The target is an ABM domain-containing protein from Bacteroidota: MIIRIVKMGFLPDQIDAFLENFEQNKEKIRNFEGCSHLKLLRDTHQTNQFFTYSHWESEEHLNNYRNSALFKGVWANTKNKFSQRPEAWSVIEA

The starting nanobody, numbered sequentially along its chain: EVQLVESGGGLVQAGGSLRLFCAASGFVDSKLWSAWLRQAPGKRREWVALISGDGDTDYAKSVKDRFTISRDNAKNTVSLQMNSLKPEDTAIYFCAKARDPYSVNPVSWGQGTQVTVSS

Every structure and outcome here is computed rather than measured, so each effect on binding is a prediction.

In the binder's CDR3, Y102 hydrogen-bonds to target W75 and rests against W75, F82, R85 and P86. What does the replacement Y102F do?

The design ranks lower than the starting nanobody, which remains the incumbent. The model finds no reliable placement for it. Phenylalanine lacks only the hydroxyl, so the hydrogen bond probably helps seat a ring here.

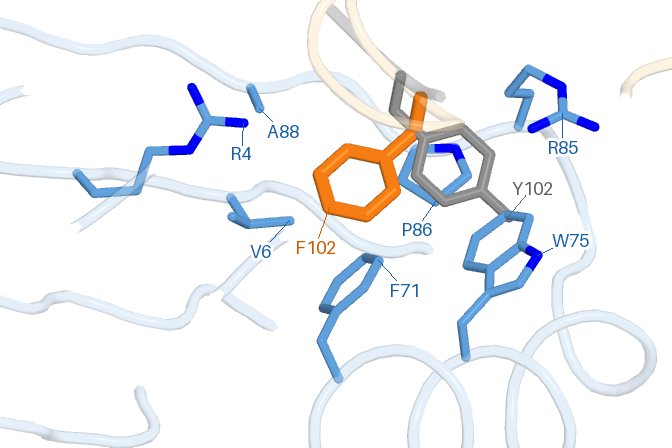
Y102F is shown with the old side chain in gray, the new one in orange, and target residues including W75, R85 and P86 in blue. Dashes in these pictures mark polar contacts in a single prediction; only those that persist from model to model count as bonds in the text.

How does Y102L fare, putting a branched aliphatic side chain in place of the ring that lies against target W75 and P86?

It ranks worse than the incumbent, and its pose is uncertain. Leucine gives up both the ring and the hydroxyl, and hydrophobic character alone apparently cannot compensate in this setting.

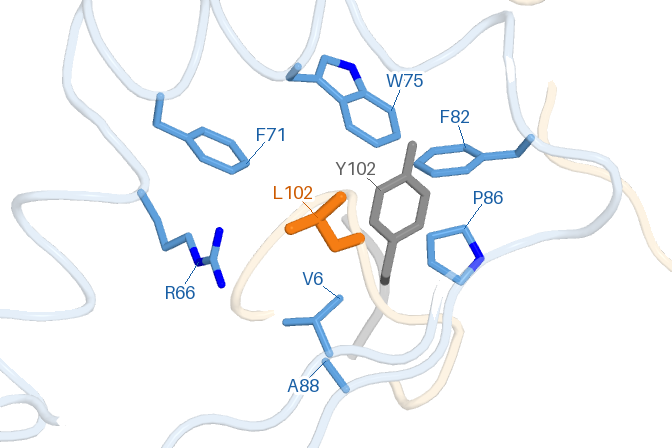
Y102L appears among target V6, F71, W75, F82 and P86.

What if Y102E puts a negative charge where that same tyrosine meets target W75 and R85?

The replacement is predicted to be harmful, and no dependable complex emerges. Although target R85 could offer a countercharge, the surroundings are largely nonpolar, and burying a carboxylate there is probably costly.

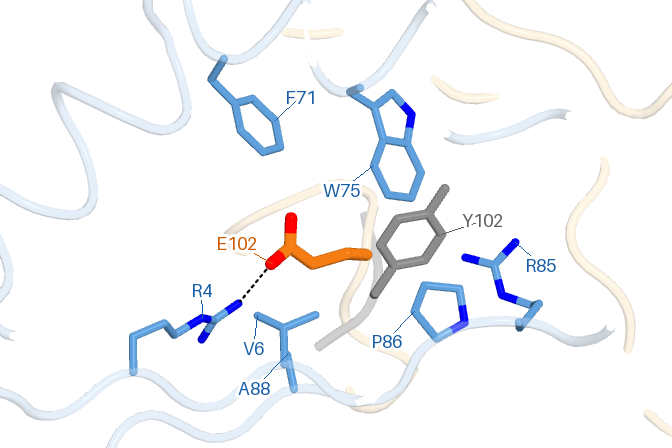
Y102E is drawn with target R4, F71, W75 and R85.

Binder D54, in CDR2, forms a salt bridge with target K72, while binder Y102 hydrogen-bonds to target W75. What follows from D54Q+Y102W?

By the model, this design is less likely to bind than the incumbent. Its placement is unresolved. Glutamine removes a charge and tryptophan needs more room, so either could be responsible.

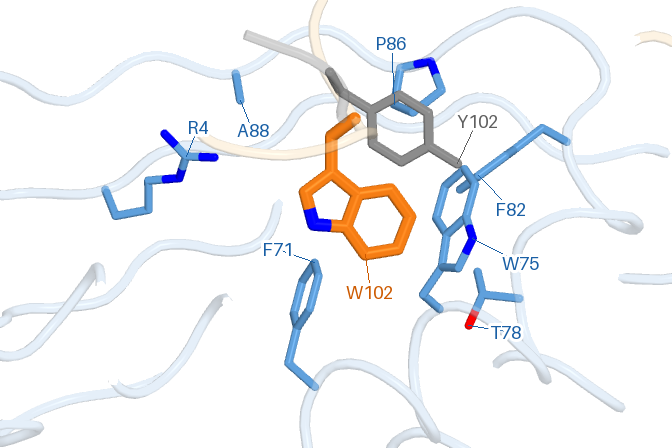
Y102W is shown beside target F71, W75, F82 and P86.

The binder's K31, in CDR1, leans on target N67, and its S52, in CDR2, only grazes target K72. How does K31S+S52D compare with the incumbent?

It ranks lower, with no trustworthy pose to explain why. Shortening the lysine may cost a contact, or the new aspartate may sit poorly near the other acidic residues of CDR2.

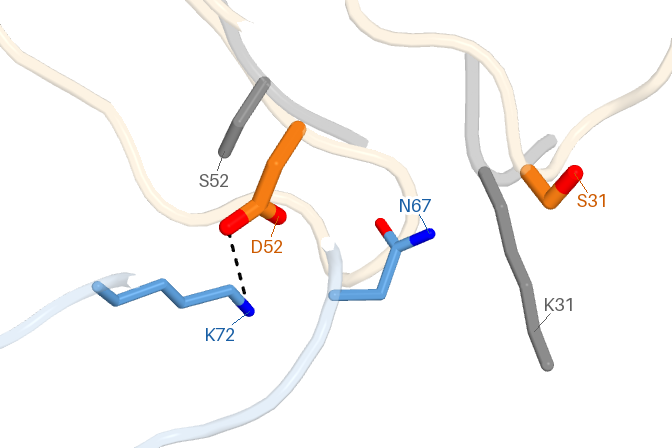
K31S+S52D is shown with target N67 and K72.

Binder D58, in CDR2, lies against target W75 and forms a salt bridge with target K79, while binder S103, in CDR3, scarcely reaches target A88. What is the effect of D58F+S103E?

The pair is predicted to improve binding, and this design becomes the incumbent. Binder F58 contacts target W75, K79 and F82, and binder E103 makes a backbone hydrogen bond with target R85. Elsewhere, binder D56 takes over the salt bridge to target K79, binder R99 meets target R66, and binder Y102 trades target F82 for A88. A phenyl ring plausibly suits the aromatic patch, but this comparison cannot divide the credit between the replacements.

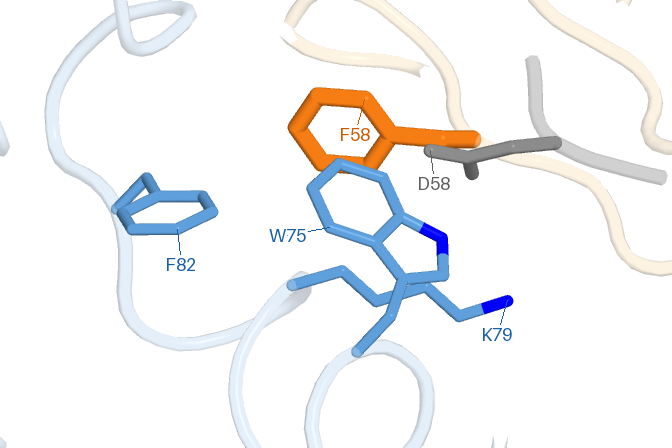
D58F appears with target W75, K79 and F82.

Binder Y102 now sits among target V6, F71, W75, P86 and A88. What happens with Y102M?

This design ranks far higher and takes over as the incumbent. Binder M102 touches target V6, F71, W75, P86 and E87, makes a backbone hydrogen bond with R85, and pairs backbone to backbone with A88. Binder E103 gains a salt bridge to target R66, and binder V104 reaches target W89. The slender, flexible methionine probably fills the pocket while letting CDR3 settle against the target's strand.

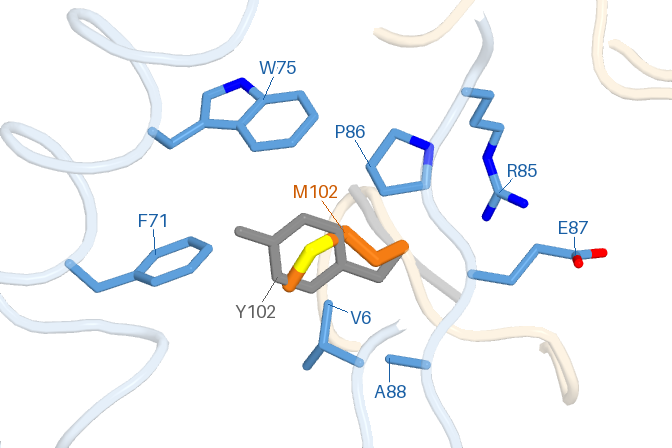
Y102M is drawn among target V6, F71, W75, P86 and A88.

Binder F58 rests on target W75, K79, F82 and R85, and binder R99, in CDR3, touches the similarly charged target R66. Where does F58R+R99P rank?

It ranks far worse than the incumbent and cannot be placed with confidence. Arginine at 58 would bring positive charge toward target K79 and R85, while proline could constrain CDR3. This design alone cannot distinguish the two effects.

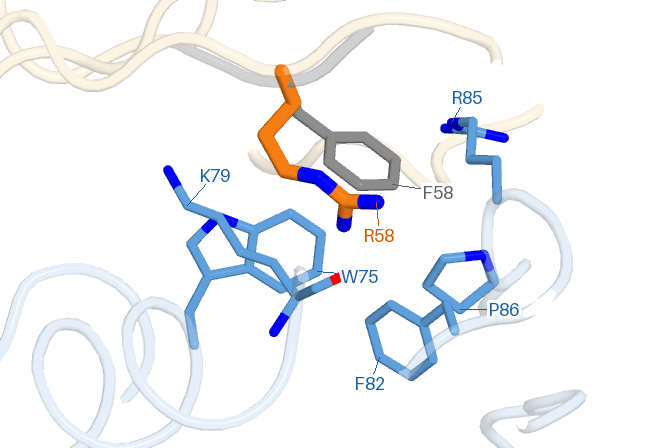
F58R is overlaid on the incumbent's pose, near target W75, K79, F82 and R85.

With binder M102 occupying the pocket lined by target V6, F71, W75 and P86, what does M102L do?

It is predicted to impair binding, so methionine stays. Leucine keeps those pocket contacts and the backbone pairing with target A88, but loses target E87 and the hydrogen bond with R85. Binder E103 also lets go of target R85 and bonds to S90, while binder D100 meets target F71. The branched side chain seems to seat the loop differently, suggesting that shape matters as well as hydrophobicity.

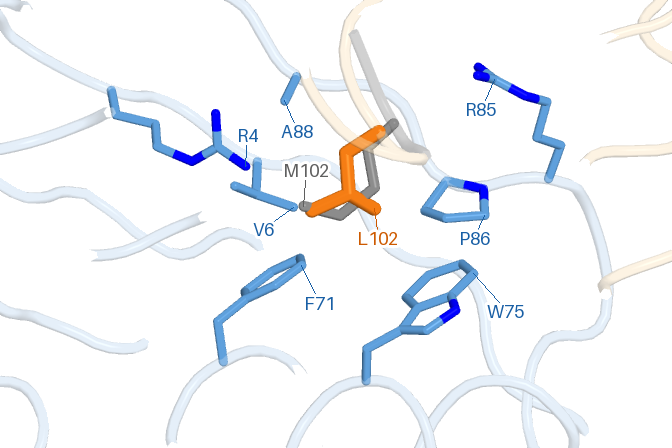
M102L is shown with target V6, F71, W75, R85 and A88.

Binder E103 forms salt bridges with target R4 and R66. Its neighbor V104 lies against target E87 and W89 and pairs with the backbone of A88. What comes of E103V+V104F?

The model makes this design far less likely to bind than the incumbent and gives it no settled pose. Valine cannot form the salt bridges, and phenylalanine may crowd the strand, so both are suspects.

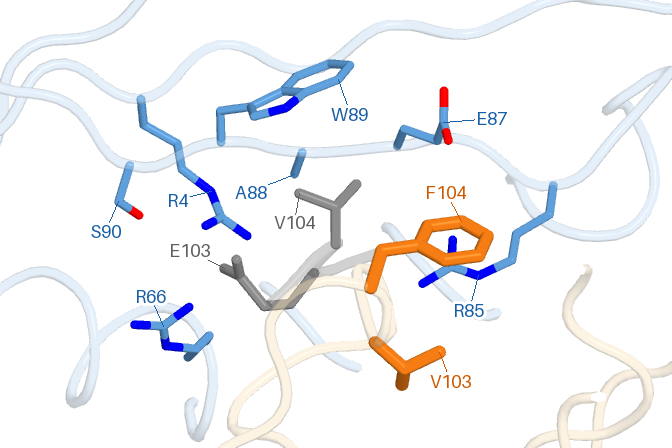
E103V+V104F is laid onto the incumbent's pose beside target R4, R66, E87 and W89.

What does R99P do alone, removing the binder arginine that lies against target R66?

It is predicted to be harmless, ranking about level with the incumbent, which is kept. Proline still touches target R66, and relieving the like-charge approach brings no evident gain. This points to F58R as the likely cause of the large drop with F58R+R99P.

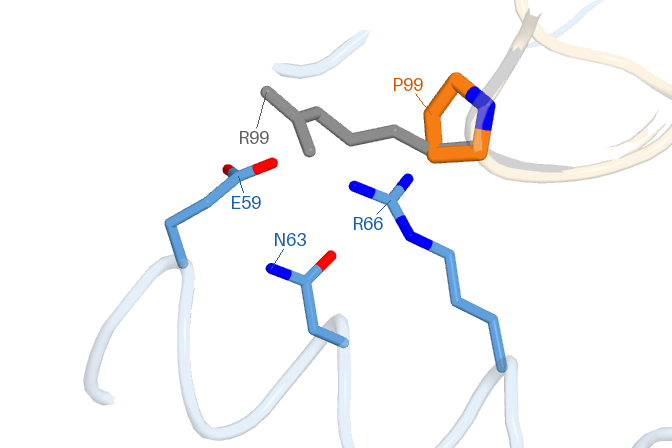
R99P appears with target E59, N63 and R66.

Binder R99 sits next to target R66, and binder E103 pairs with both target R4 and R66. How does R99E+E103D fare?

It ranks far lower than the incumbent. Binder E99 still touches target R66, and binder D103 keeps the salt bridges and the backbone hydrogen bond with target R85. The contacts do not explain the loss, and neither replacement can be singled out.

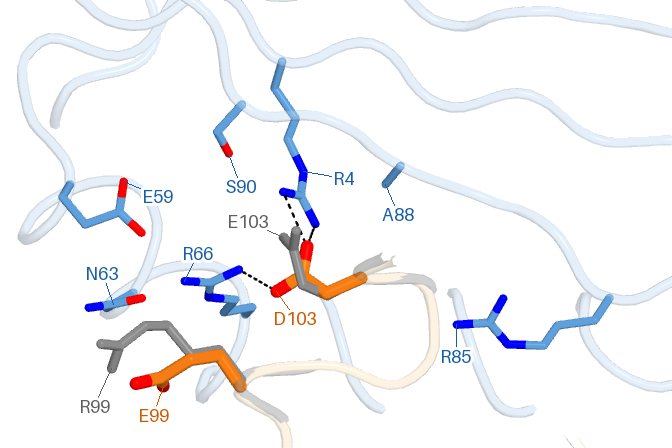
R99E+E103D is drawn with target R4, E59, R66 and R85.

In CDR3, binder P101 nestles against target F71 and W75 and makes a backbone hydrogen bond with R85. What is expected of P101L?

The replacement is predicted to be very harmful relative to the incumbent, leaving the binder without a reliable position. Proline's compact ring probably both shapes the loop and fits the aromatic surface in a way that the larger, freer leucine cannot.

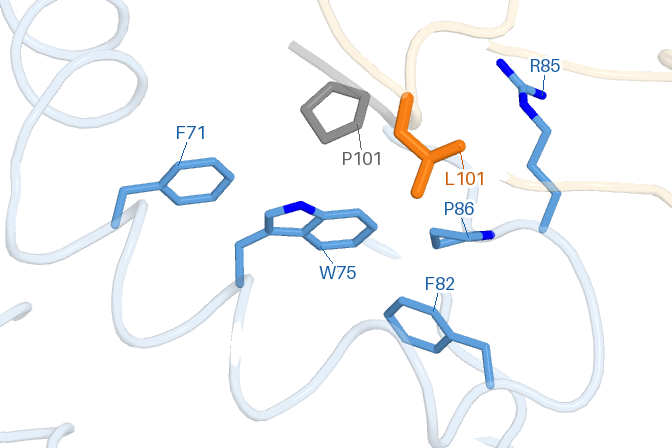
P101L is shown near target F71, W75 and R85.

Binder F58 spans target W75, K79, F82 and R85. What happens when F58I substitutes a different hydrophobic side chain?

The design ranks far worse than the incumbent. Isoleucine keeps target W75 and K79 but no longer reaches F82 or R85. The broad, flat ring appears to be what covers the whole patch.

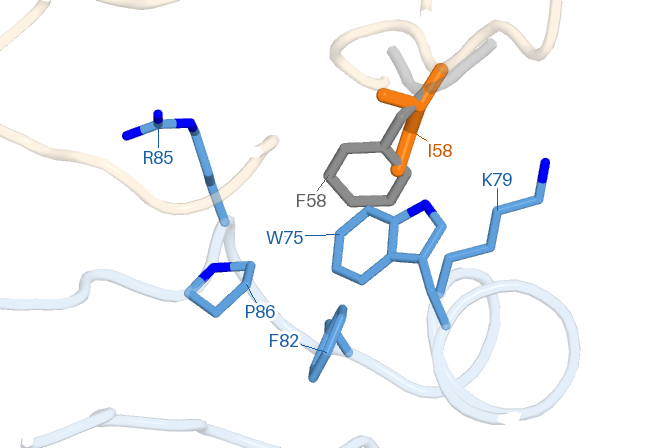
F58I appears beside target W75, K79, F82 and R85.

What if E103R reverses the charge of the binder residue that pairs with target R4 and R66?

Binding is predicted to be greatly impaired compared with the incumbent, and no convincing arrangement is found. Repulsion is the likely reason, since the new arginine would face the target's own arginines.

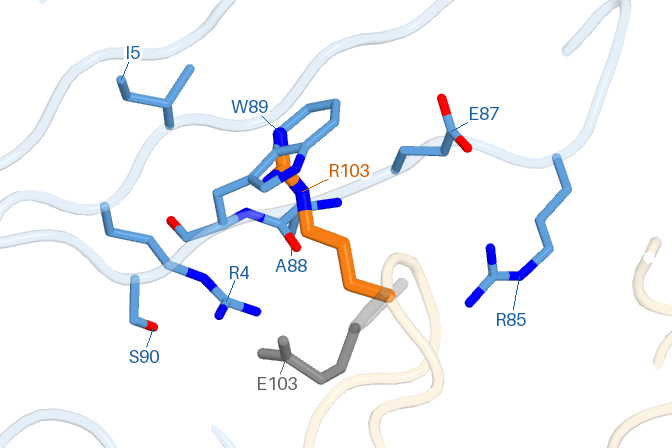
E103R is superimposed on the incumbent's pose with target R4, R85, E87 and S90.

Binder L50, in CDR2, just brushes target R85, whereas binder D100, in CDR3, forms salt bridges with target R4 and R66. How does L50R+D100T rank?

It ranks far lower than the incumbent, and its contacts cannot be read with confidence. Threonine removes a charge that suits the basic patch, and arginine adds a positive one near target R85. Either or both may account for the result.

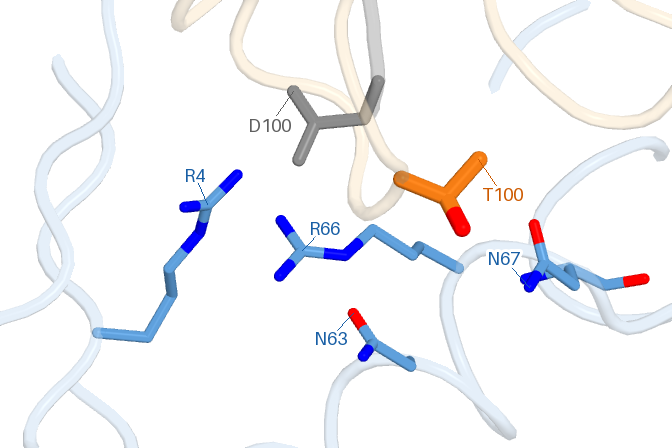
D100T is placed on the incumbent's pose near target R4, N63, R66 and N67.

What does E103S do, returning the binder's original serine to the position that pairs with target R4 and R66?

By the model, the design is much less likely to bind than the incumbent. Serine hydrogen-bonds to target R4 and keeps the backbone bond with R85, but the salt bridges are gone. A short neutral side chain seems a poor substitute for glutamate's charge and reach.

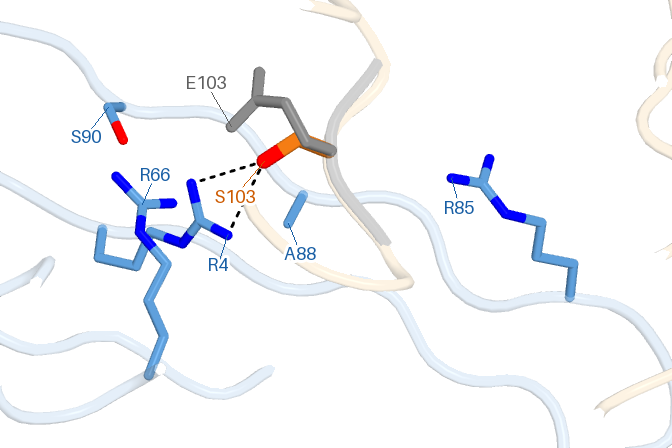
E103S is drawn with target R4, R66 and R85.

Binder K31 touches target N67, and binder E103 bridges target R4 and R66. What results from K31N+E103S?

The design ranks worse, and the incumbent stands. Binder N31 still contacts target N67, binder S103 retains only a hydrogen bond to target R4, and binder K61 gains one to the backbone of target S83. The lost salt bridges probably explain the drop. It is milder than with E103S alone, so K31N may compensate in part, though its own contact does not show how.

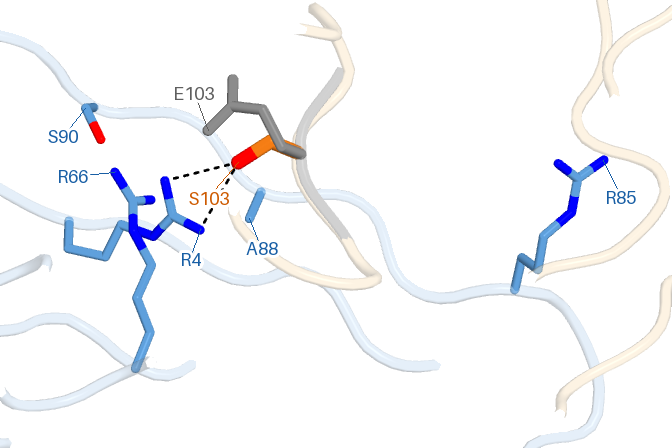
E103S is shown among target R4, R66, R85, A88 and S90.

The best design overall carries D58F+Y102M+S103E and ranks far higher than the starting nanobody, with a confidently predicted interface: EVQLVESGGGLVQAGGSLRLFCAASGFVDSKLWSAWLRQAPGKRREWVALISGDGDTFYAKSVKDRFTISRDNAKNTVSLQMNSLKPEDTAIYFCAKARDPMEVNPVSWGQGTQVTVSS

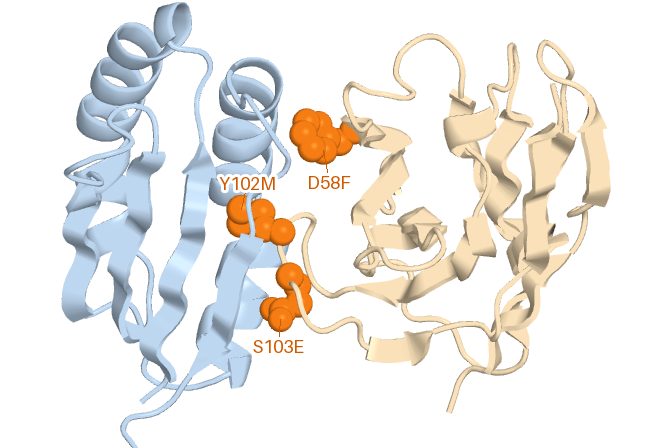
The whole final complex is shown with the target in pale blue, the binder in pale orange, and the side chains that differ from the start as orange spheres.

Against this target, the predictions favor a CDR3 that combines a close hydrophobic fit with well-placed negative charge. Binder P101 suits target F71 and W75, and a flexible, unbranched methionine at 102 suits the pocket they form with V6 and P86. Binder M102 and V104 both pair with the backbone of target A88. Binder D100 and E103 answer target R4 and R66, with the clearest evidence for glutamate at 103.

In CDR2, the predictions favor an aromatic ring at 58 across target W75, K79, F82 and R85, while binder D54 and D56 supply salt bridges to target K72 and K79. Binder position 99 tolerates proline. The changes to avoid, by the model, are leucine at binder 101 or 102, serine or a positive charge at 103, and isoleucine or, probably, arginine at 58.